# Antibody Fv variants against a Thermoprotei inorganic diphosphatase

Target, inorganic diphosphatase from Thermoprotei: MYLIPRKLKDLGAGTRVPNYIFVIIEVSAGSDVEYIYDEDLDLIVVNKVLRPPLRYSFNRGFIPGTRDVNGELLRSIVLSEHSFEPGSLVESKPLGVLNIQTKDLSIEEVVSVPHERIDPVYGRYKDINDLSKDLIHKITDFINRYYGEQRSVGDEIMINWRTSEYAKEKILESVKRASLERRS

Starting Fv, numbered sequentially along each chain: VH: EVKLVESGGGLVQPGGSRKLSCAASGFLFDYFRMAWVRQAPGKGPEWVAFIRAREGRTYYADTVTGRFTISRENAKNTLYLEMSSLRSEDTAMYYCARIPHNPSIYNALDYWGQGTSVTVSS VL: DVVMTQTPLSLPVSLGDQASISCRSSQSLLDYYGDYDLHWYLQKPGQSPKLLIYKVSNRASGVPDRFSGSGSGTDFTLKISRVEAEDLGVYFCSQTAHKPYTFGGGTKLEIK

Computed backbone of the complex, before any changes:
Amino acid sequence: MYLIPRKLKDLGAGTRVPNYIFVIIEVSAGSDVEYIYDEDLDLIVVNKVLRPPLRYSFNRGFIPGTRDVNGELLRSIVLSEHSFEPGSLVESKPLGVLNIQTKDLSIEEVVSVPHERIDPVYGRYKDINDLSKDLIHKITDFINRYYGEQRSVGDEIMINWRTSEYAKEKILESVKRASLERRS
Amino acid sequence: EVKLVESGGGLVQPGGSRKLSCAASGFLFDYFRMAWVRQAPGKGPEWVAFIRAREGRTYYADTVTGRFTISRENAKNTLYLEMSSLRSEDTAMYYCARIPHNPSIYNALDYWGQGTSVTVSS
Amino acid sequence: DVVMTQTPLSLPVSLGDQASISCRSSQSLLDYYGDYDLHWYLQKPGQSPKLLIYKVSNRASGVPDRFSGSGSGTDFTLKISRVEAEDLGVYFCSQTAHKPYTFGGGTKLEIK
């Protein structure tokens, strides 16, 4: 028998879910390197280097203690004045969900902002509908460039946005899914 | 559209090693879980290994654990299977396959390559 | 391990006949979400398997409606209402409800 230390994925989604969630940062805003949390290694590892001049226009991480319908950790974009280092835990407030669709893929990521104490400017937003058009376009431009560089995509990419109430429901479902997987 | 092309098979002696590759195109490879499935002559398919899209989580059949390693190179849209300590019972057609992202067909294999043959012969 | 037992092992038919293939699992295939994780594949001669039916009764893209699936618990059936020459080959059922995931041994659909 050996001791298995508690992994980042098992830290739980927060103490005030779903109004506030924990996000463990994988990728800092401004990074040209995409990192991903490896659950088996319990490490944030390099997945790929983005083709110049593309850089992440936002922070991105995972919500510990969650499972989506594909069995993956639920991911969140964290919009902020600040770039957060990989491995940082940021208490955040969900604003909505970004949906990216092709004919055979539907990716949903939470869009959140840090708690008001961490970022008082972005932390005042309550819903995706509070975001400026410029910020929506900045995110959309990144998504289009990111997927447009992947020659394996044959079909047009559709981008849809969902409200904070949808995001909270998705978070609660994902926490429940993760909890039930731990019992079995 | 969706295309999976395996390579790297062939004849190998018992105890030998092989590395299989699977070139993927026509979909956002990074977001799909991928699998290797093998089929011995005259038998049903057998799950060998699968790998998650983003977290690097892997699963291996008991028959290959410790001898085979599944990996992926997302920048190249390529799935790999490194095989070592090969045995005669590893002789099979090896298929690269895609696990759908949509929960409605969870863990089915919606696209298969044409396969690459591995023969372990003494 | 969940054992998947297909019957018959070989099913000779005439073109235009109805065909029925049975798959039985050693354990219930009910998943966490209330679905049965039972899938069907067709492997035509000289080809790799192709997904035909997923989660008991859902046809994969491009699969004709003469194929239908049914069943629950441990007993599942694939039916072909009017067999065509392109339907010939080996049919495999597969379960993904329990690790390790397993396949049946196959049912060969062939001309009398």

All structures and outcomes here came from computed predictions of the interface, not from binding measurements.

## 1. Heavy-chain D30E + N102K, light-chain Y33F

This variant scored far above the starting design. Heavy-chain N102 had only grazed target N70, whereas K102 lay along target D104, L105 and S106, hydrogen-bonded to Q101 and the T102 backbone, and paired backbones with D104. Heavy-chain E30 kept the salt bridge to target K48 and added a hydrogen bond to N47. Light-chain F33 gave up a hydrogen bond to target R177 but rested against both R177 and L180.

The longer side chains plausibly reached more partners, though no mutation was isolated. All three were carried into the current lead.

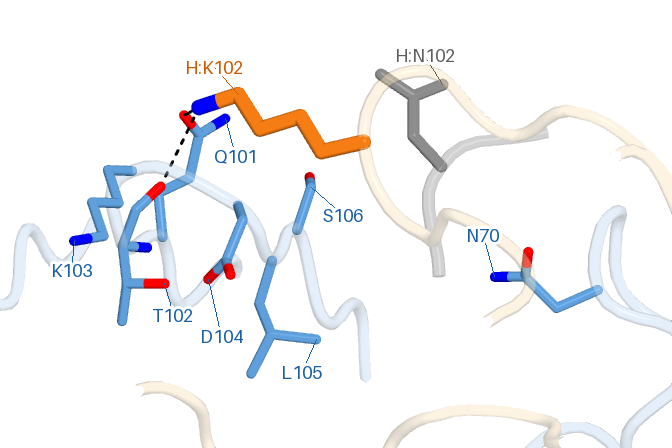
Heavy-chain N102K near target N70 and Q101–S106, with the old side chain gray, the new one orange and target residues blue. Only one of the repeated predictions is pictured each time, with dashes for its possible hydrogen bonds; the text goes by what most predictions agree on, which may be fewer bonds.

## 2. Heavy-chain L28M + H101G

Predicted binding was essentially unchanged. In CDR-H1, L28 had touched target L105, Y147, Q150 and R151, while M28 retained only Y147. In CDR-H3, glycine gave up the histidine's contacts with target N70, L105 and I107 but formed a backbone-to-backbone hydrogen bond with S106. The mutations could have been individually neutral or could have offset each other. Neither was kept.

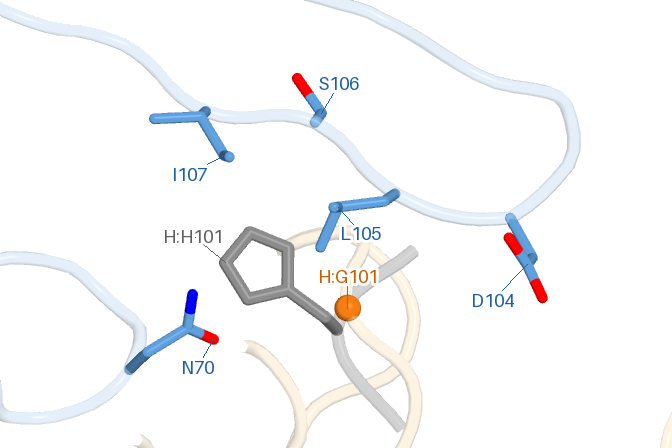
Heavy-chain H101G beside target N70 and D104–I107.

## 3. Heavy-chain Y31I + A53L, light-chain Y32I

The variant came out far behind the current lead in the prediction. It could not be placed reliably on the target, so its new contacts were unknown. Previously, heavy-chain Y31 had nestled against target L105, I107 and Y147, the heavy-chain A53 backbone had hydrogen-bonded to E72, and light-chain Y32 had touched L180. Losing the aromatic rings or crowding position 53 might have been responsible. The set was dropped.

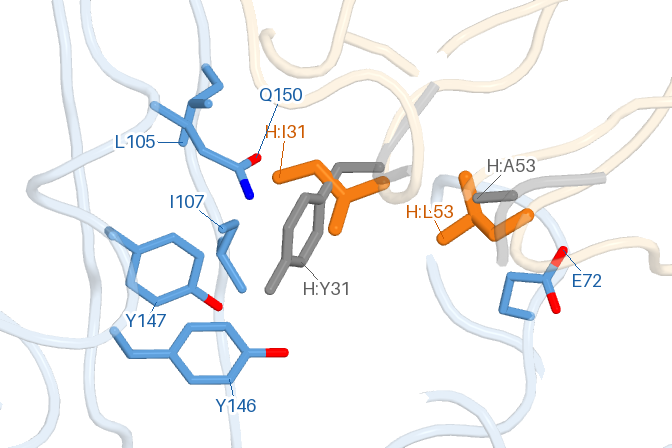
Heavy-chain Y31I + A53L with target E72, L105, I107 and Y147.

## 4. Heavy-chain F27Y + K102Q + S104F

Predicted binding was reduced. Heavy-chain Q102 lost the lysine's network along target Q101–S106 and merely brushed V69 and N70. Heavy-chain S104 had hydrogen-bonded to target N70 and the V69 backbone, but phenylalanine, lacking a hydroxyl, found no stable partner. Heavy-chain position 27 remained peripheral. The weakened hold of CDR-H3 was the likeliest cause, and the current lead stayed.

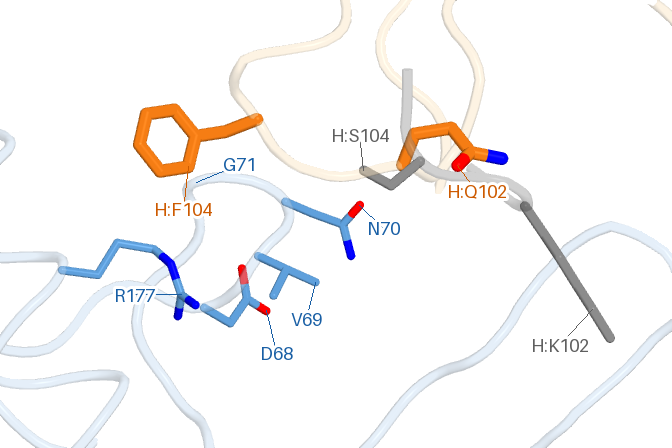
Heavy-chain K102Q + S104F near target D68–G71, with the old binder superimposed on the new pose.

## 5. Heavy-chain Y31F, light-chain Y36T

This pair was superior by the score. Heavy-chain F31 kept the ring against target L105, I107 and Y147 while losing the hydrogen bond to Y147, suggesting that this hydrophobic patch did not need the hydroxyl. Light-chain position 36 had no lasting target contact before or after. The contacts did not explain the gain, and neither mutation could be credited alone. Both entered the current lead.

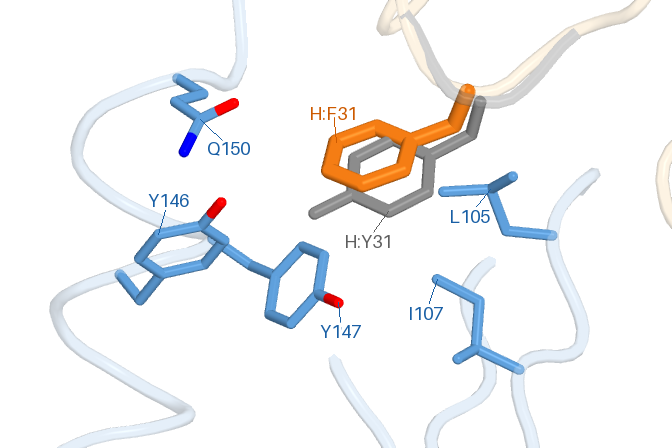
Heavy-chain Y31F among target L105, I107, Y146, Y147 and Q150.

## 6. Heavy-chain F31L + R33L + R54S

Predicted binding fell sharply. Heavy-chain L31 still met target L105 and Y147 but no longer reached I107. Heavy-chain L33 stayed against target N70 without the arginine's hydrogen bond. Heavy-chain S54 removed a like-charge approach to target R60, but also most of the contact with I36. Each smaller side chain gave something up, so the losses may have accumulated. None was retained.

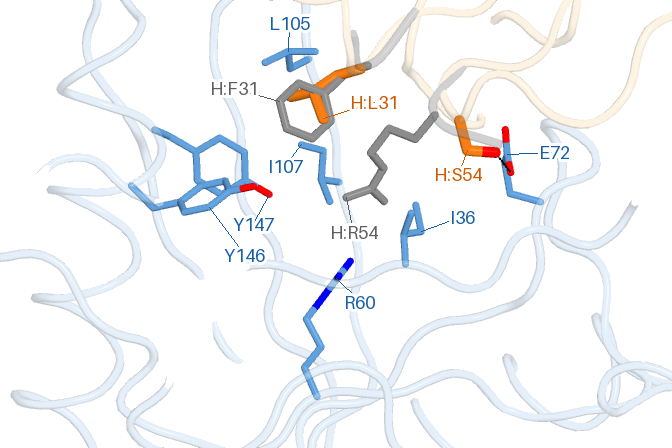
Heavy-chain F31L + R54S with target I36, R60, L105, I107 and Y147.

## 7. Heavy-chain F27S + L28F

The variant scored about level with the current lead. Heavy-chain S27 replaced a marginal ring contact with hydrogen bonds to target S152 and the Q150 backbone. Heavy-chain F28 added target T102, Y147 and Q150 to the leucine's L105 and R151. Elsewhere, heavy-chain R57 and R98 lost their salt bridges to target E39 and D104, respectively, perhaps cancelling those gains. The pair was not adopted.

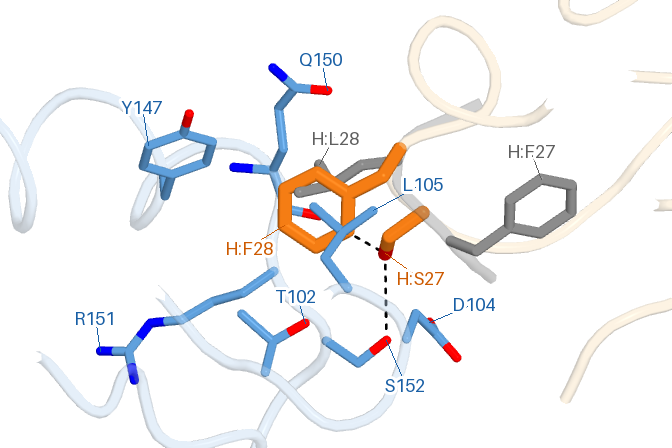
Heavy-chain F27S + L28F near target T102, L105, Y147 and Q150–S152.

## 8. Heavy-chain E30S

On its own, this mutation was inferior by the score. Serine lost the salt bridge to target K48 and only skimmed Q150. It also removed an acid from beside target E34, but the bridge apparently mattered more than that repulsion. Heavy-chain E30 stayed.

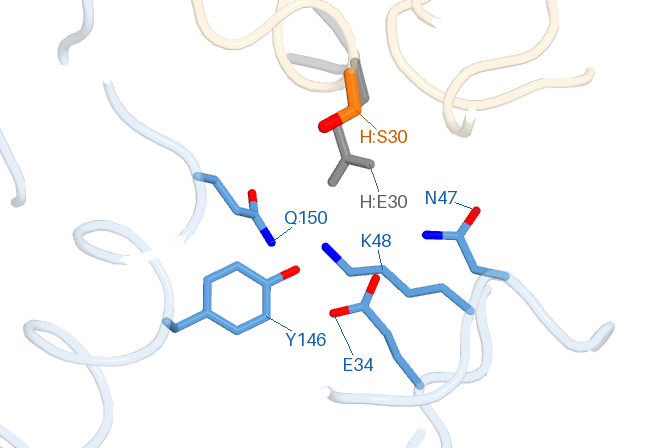
Heavy-chain E30S near target E34, N47, K48 and Q150.

## 9. Heavy-chain L28H + R52E

This variant scored far below the current lead and yielded no trustworthy pose. Heavy-chain R52, although close to target R67, had formed a salt bridge with E72 and a hydrogen bond to the G71 backbone. A glutamate there might have been repelled by E72. However, the more polar histidine could also have disturbed the contacts of heavy-chain L28 with target L105 and R151. Both were discarded.

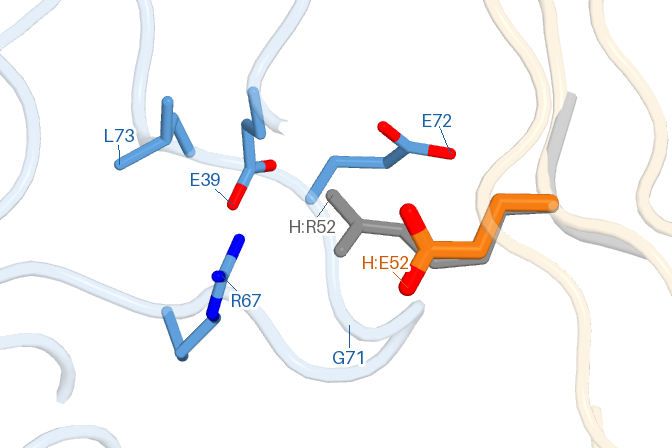
Heavy-chain R52E near target E39, R67 and G71–L73, with the variant overlaid on the earlier design's pose.

## 10. Heavy-chain H101G

With this single mutation, predicted binding was improved. As in variant 2, the histidine's contacts with target N70, L105 and I107 gave way to backbone pairing with S106. Glycine's small size and flexibility may have let CDR-H3 settle against that strand. The earlier tie could have reflected a cost of heavy-chain L28M, although the background also differed. G101 joined the current lead.

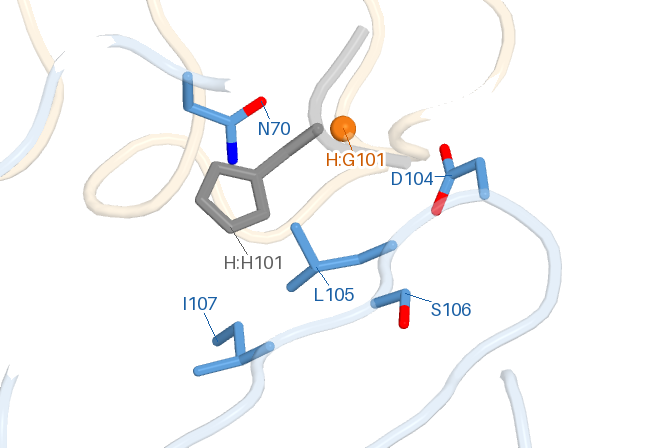
Heavy-chain H101G alongside target N70, L105, S106 and I107.

## 11. Heavy-chain R52A + E55I

The pair came out ahead in the prediction. Heavy-chain I55 kept the glutamate's contacts with target I36 and D38 and extended to V45 and N47. A branched hydrophobic residue plausibly suited these strands better than an acid beside D38.

Heavy-chain A52 still touched target E72 and removed a positive charge near R67. Its lost hydrogen bond to the target G71 backbone was taken over by heavy-chain R57, so arginine at 52 was dispensable here. Both mutations were carried forward, their separate effects unresolved.

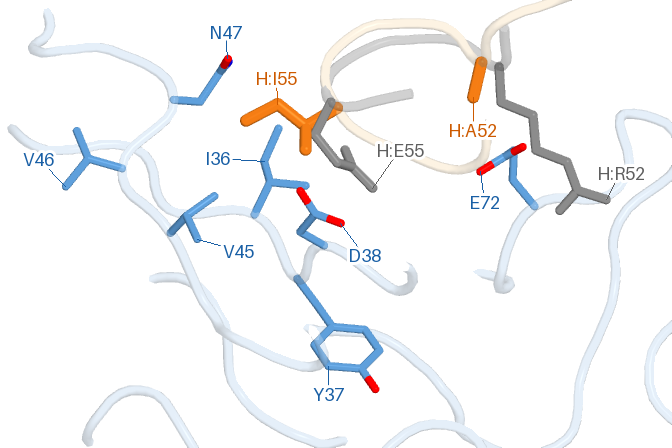
Heavy-chain R52A + E55I against target I36, D38, V45, N47 and E72.

## 12. Heavy-chain G56E + Y59H, light-chain F33W

Predicted binding was greatly reduced. Light-chain W33 kept target R177 and L180 but lost the phenylalanine's contacts with E173 and K176. Heavy-chain H59 lost a faint contact with target G71, and heavy-chain E56 placed an acid near target D40. Neighboring heavy-chain I55 came away from target D38, V45 and N47, possibly because replacing glycine reshaped CDR-H2. The current lead was retained.

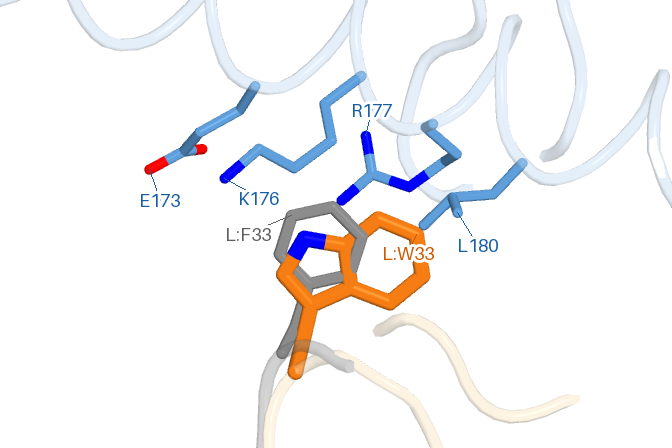
Light-chain F33W against target E173, K176, R177 and L180.

## 13. Heavy-chain Y106R, light-chain Y32D

The score showed no clear difference from the current lead. Heavy-chain R106 made only glancing contact with target V69, where tyrosine had rested. Light-chain D32 kept target L180 but lost K176. Heavy-chain L28 gained target R151, while heavy-chain K102 lost its bond to the target T102 backbone. Both mutated positions seemed tolerant, but neither change was kept.

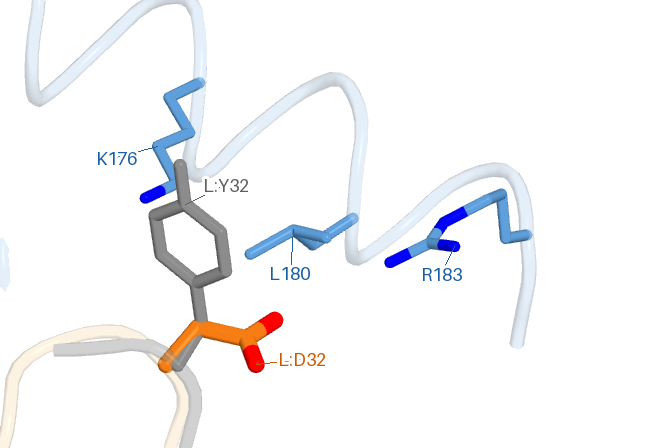
Light-chain Y32D near target K176, L180 and R183.

## 14. Heavy-chain F32W

Tryptophan here scored below the current lead. It touched target D104 and L105, as phenylalanine had, but the salt bridge between heavy-chain R98 and target D104 disappeared. The larger ring may have disrupted that pairing without gaining a new partner. Heavy-chain F32 stayed.

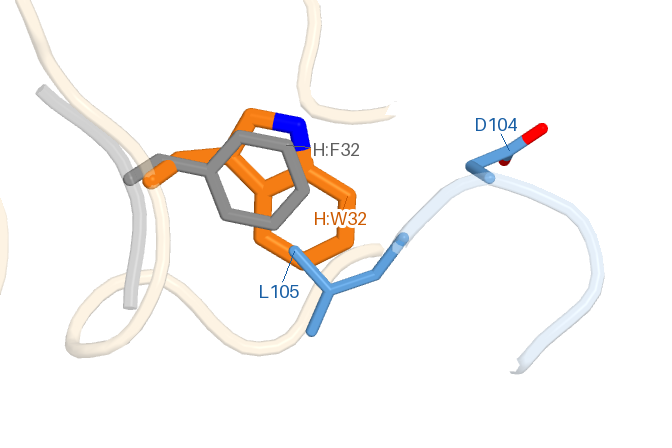
Heavy-chain F32W beside target D104 and L105.

## Final design and target preferences

Variant 11 was the best overall, scoring far above the start with a confidently predicted interface. It carried heavy-chain D30E + Y31F + R52A + E55I + H101G + N102K and light-chain Y33F + Y36T.

Final sequence: VH: EVKLVESGGGLVQPGGSRKLSCAASGFLFEFFRMAWVRQAPGKGPEWVAFIAARIGRTYYADTVTGRFTISRENAKNTLYLEMSSLRSEDTAMYYCARIPGKPSIYNALDYWGQGTSVTVSS VL: DVVMTQTPLSLPVSLGDQASISCRSSQSLLDYFGDTDLHWYLQKPGQSPKLLIYKVSNRASGVPDRFSGSGSGTDFTLKISRVEAEDLGVYFCSQTAHKPYTFGGGTKLEIK

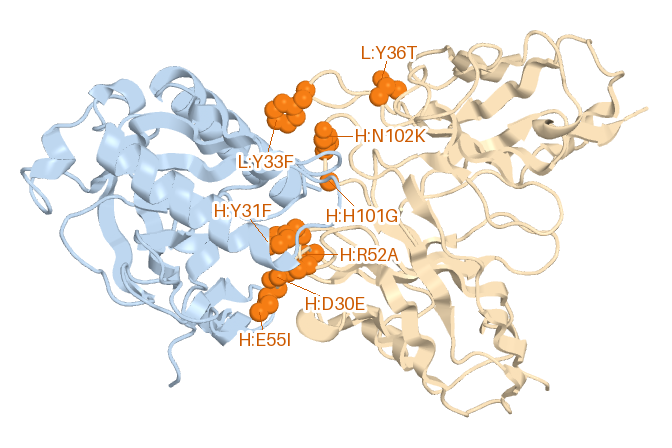
The final complex, with the target pale blue, the binder pale orange and side chains differing from the start as orange spheres.

The predictions favored phenylalanine at heavy-chain 31 and 32, covering target L105, I107 and Y147, and an acid at heavy-chain 30 to pair with target K48. In CDR-H3, they favored glycine at 101 against the target S106 backbone, a long lysine at 102 along T102–L105, and R98 bridging to D104. In CDR-H2, small A52 and hydrophobic I55 together suited target E72, I36 and V45. Heavy-chain R33 and R54 held target N70 and I36, while light-chain F33 covered the target's E173–L180 helix. Apart from heavy-chain 30, 32 and 101, these preferences rested on combined mutations or modelled contacts.

The clearest changes to avoid were serine at heavy-chain 30 and tryptophan at heavy-chain 32. Aliphatic residues at heavy-chain 31, acids at heavy-chain 52 or 56, and tryptophan at light-chain 33 appeared only in combinations that scored far lower, so they remained suspect rather than individually implicated.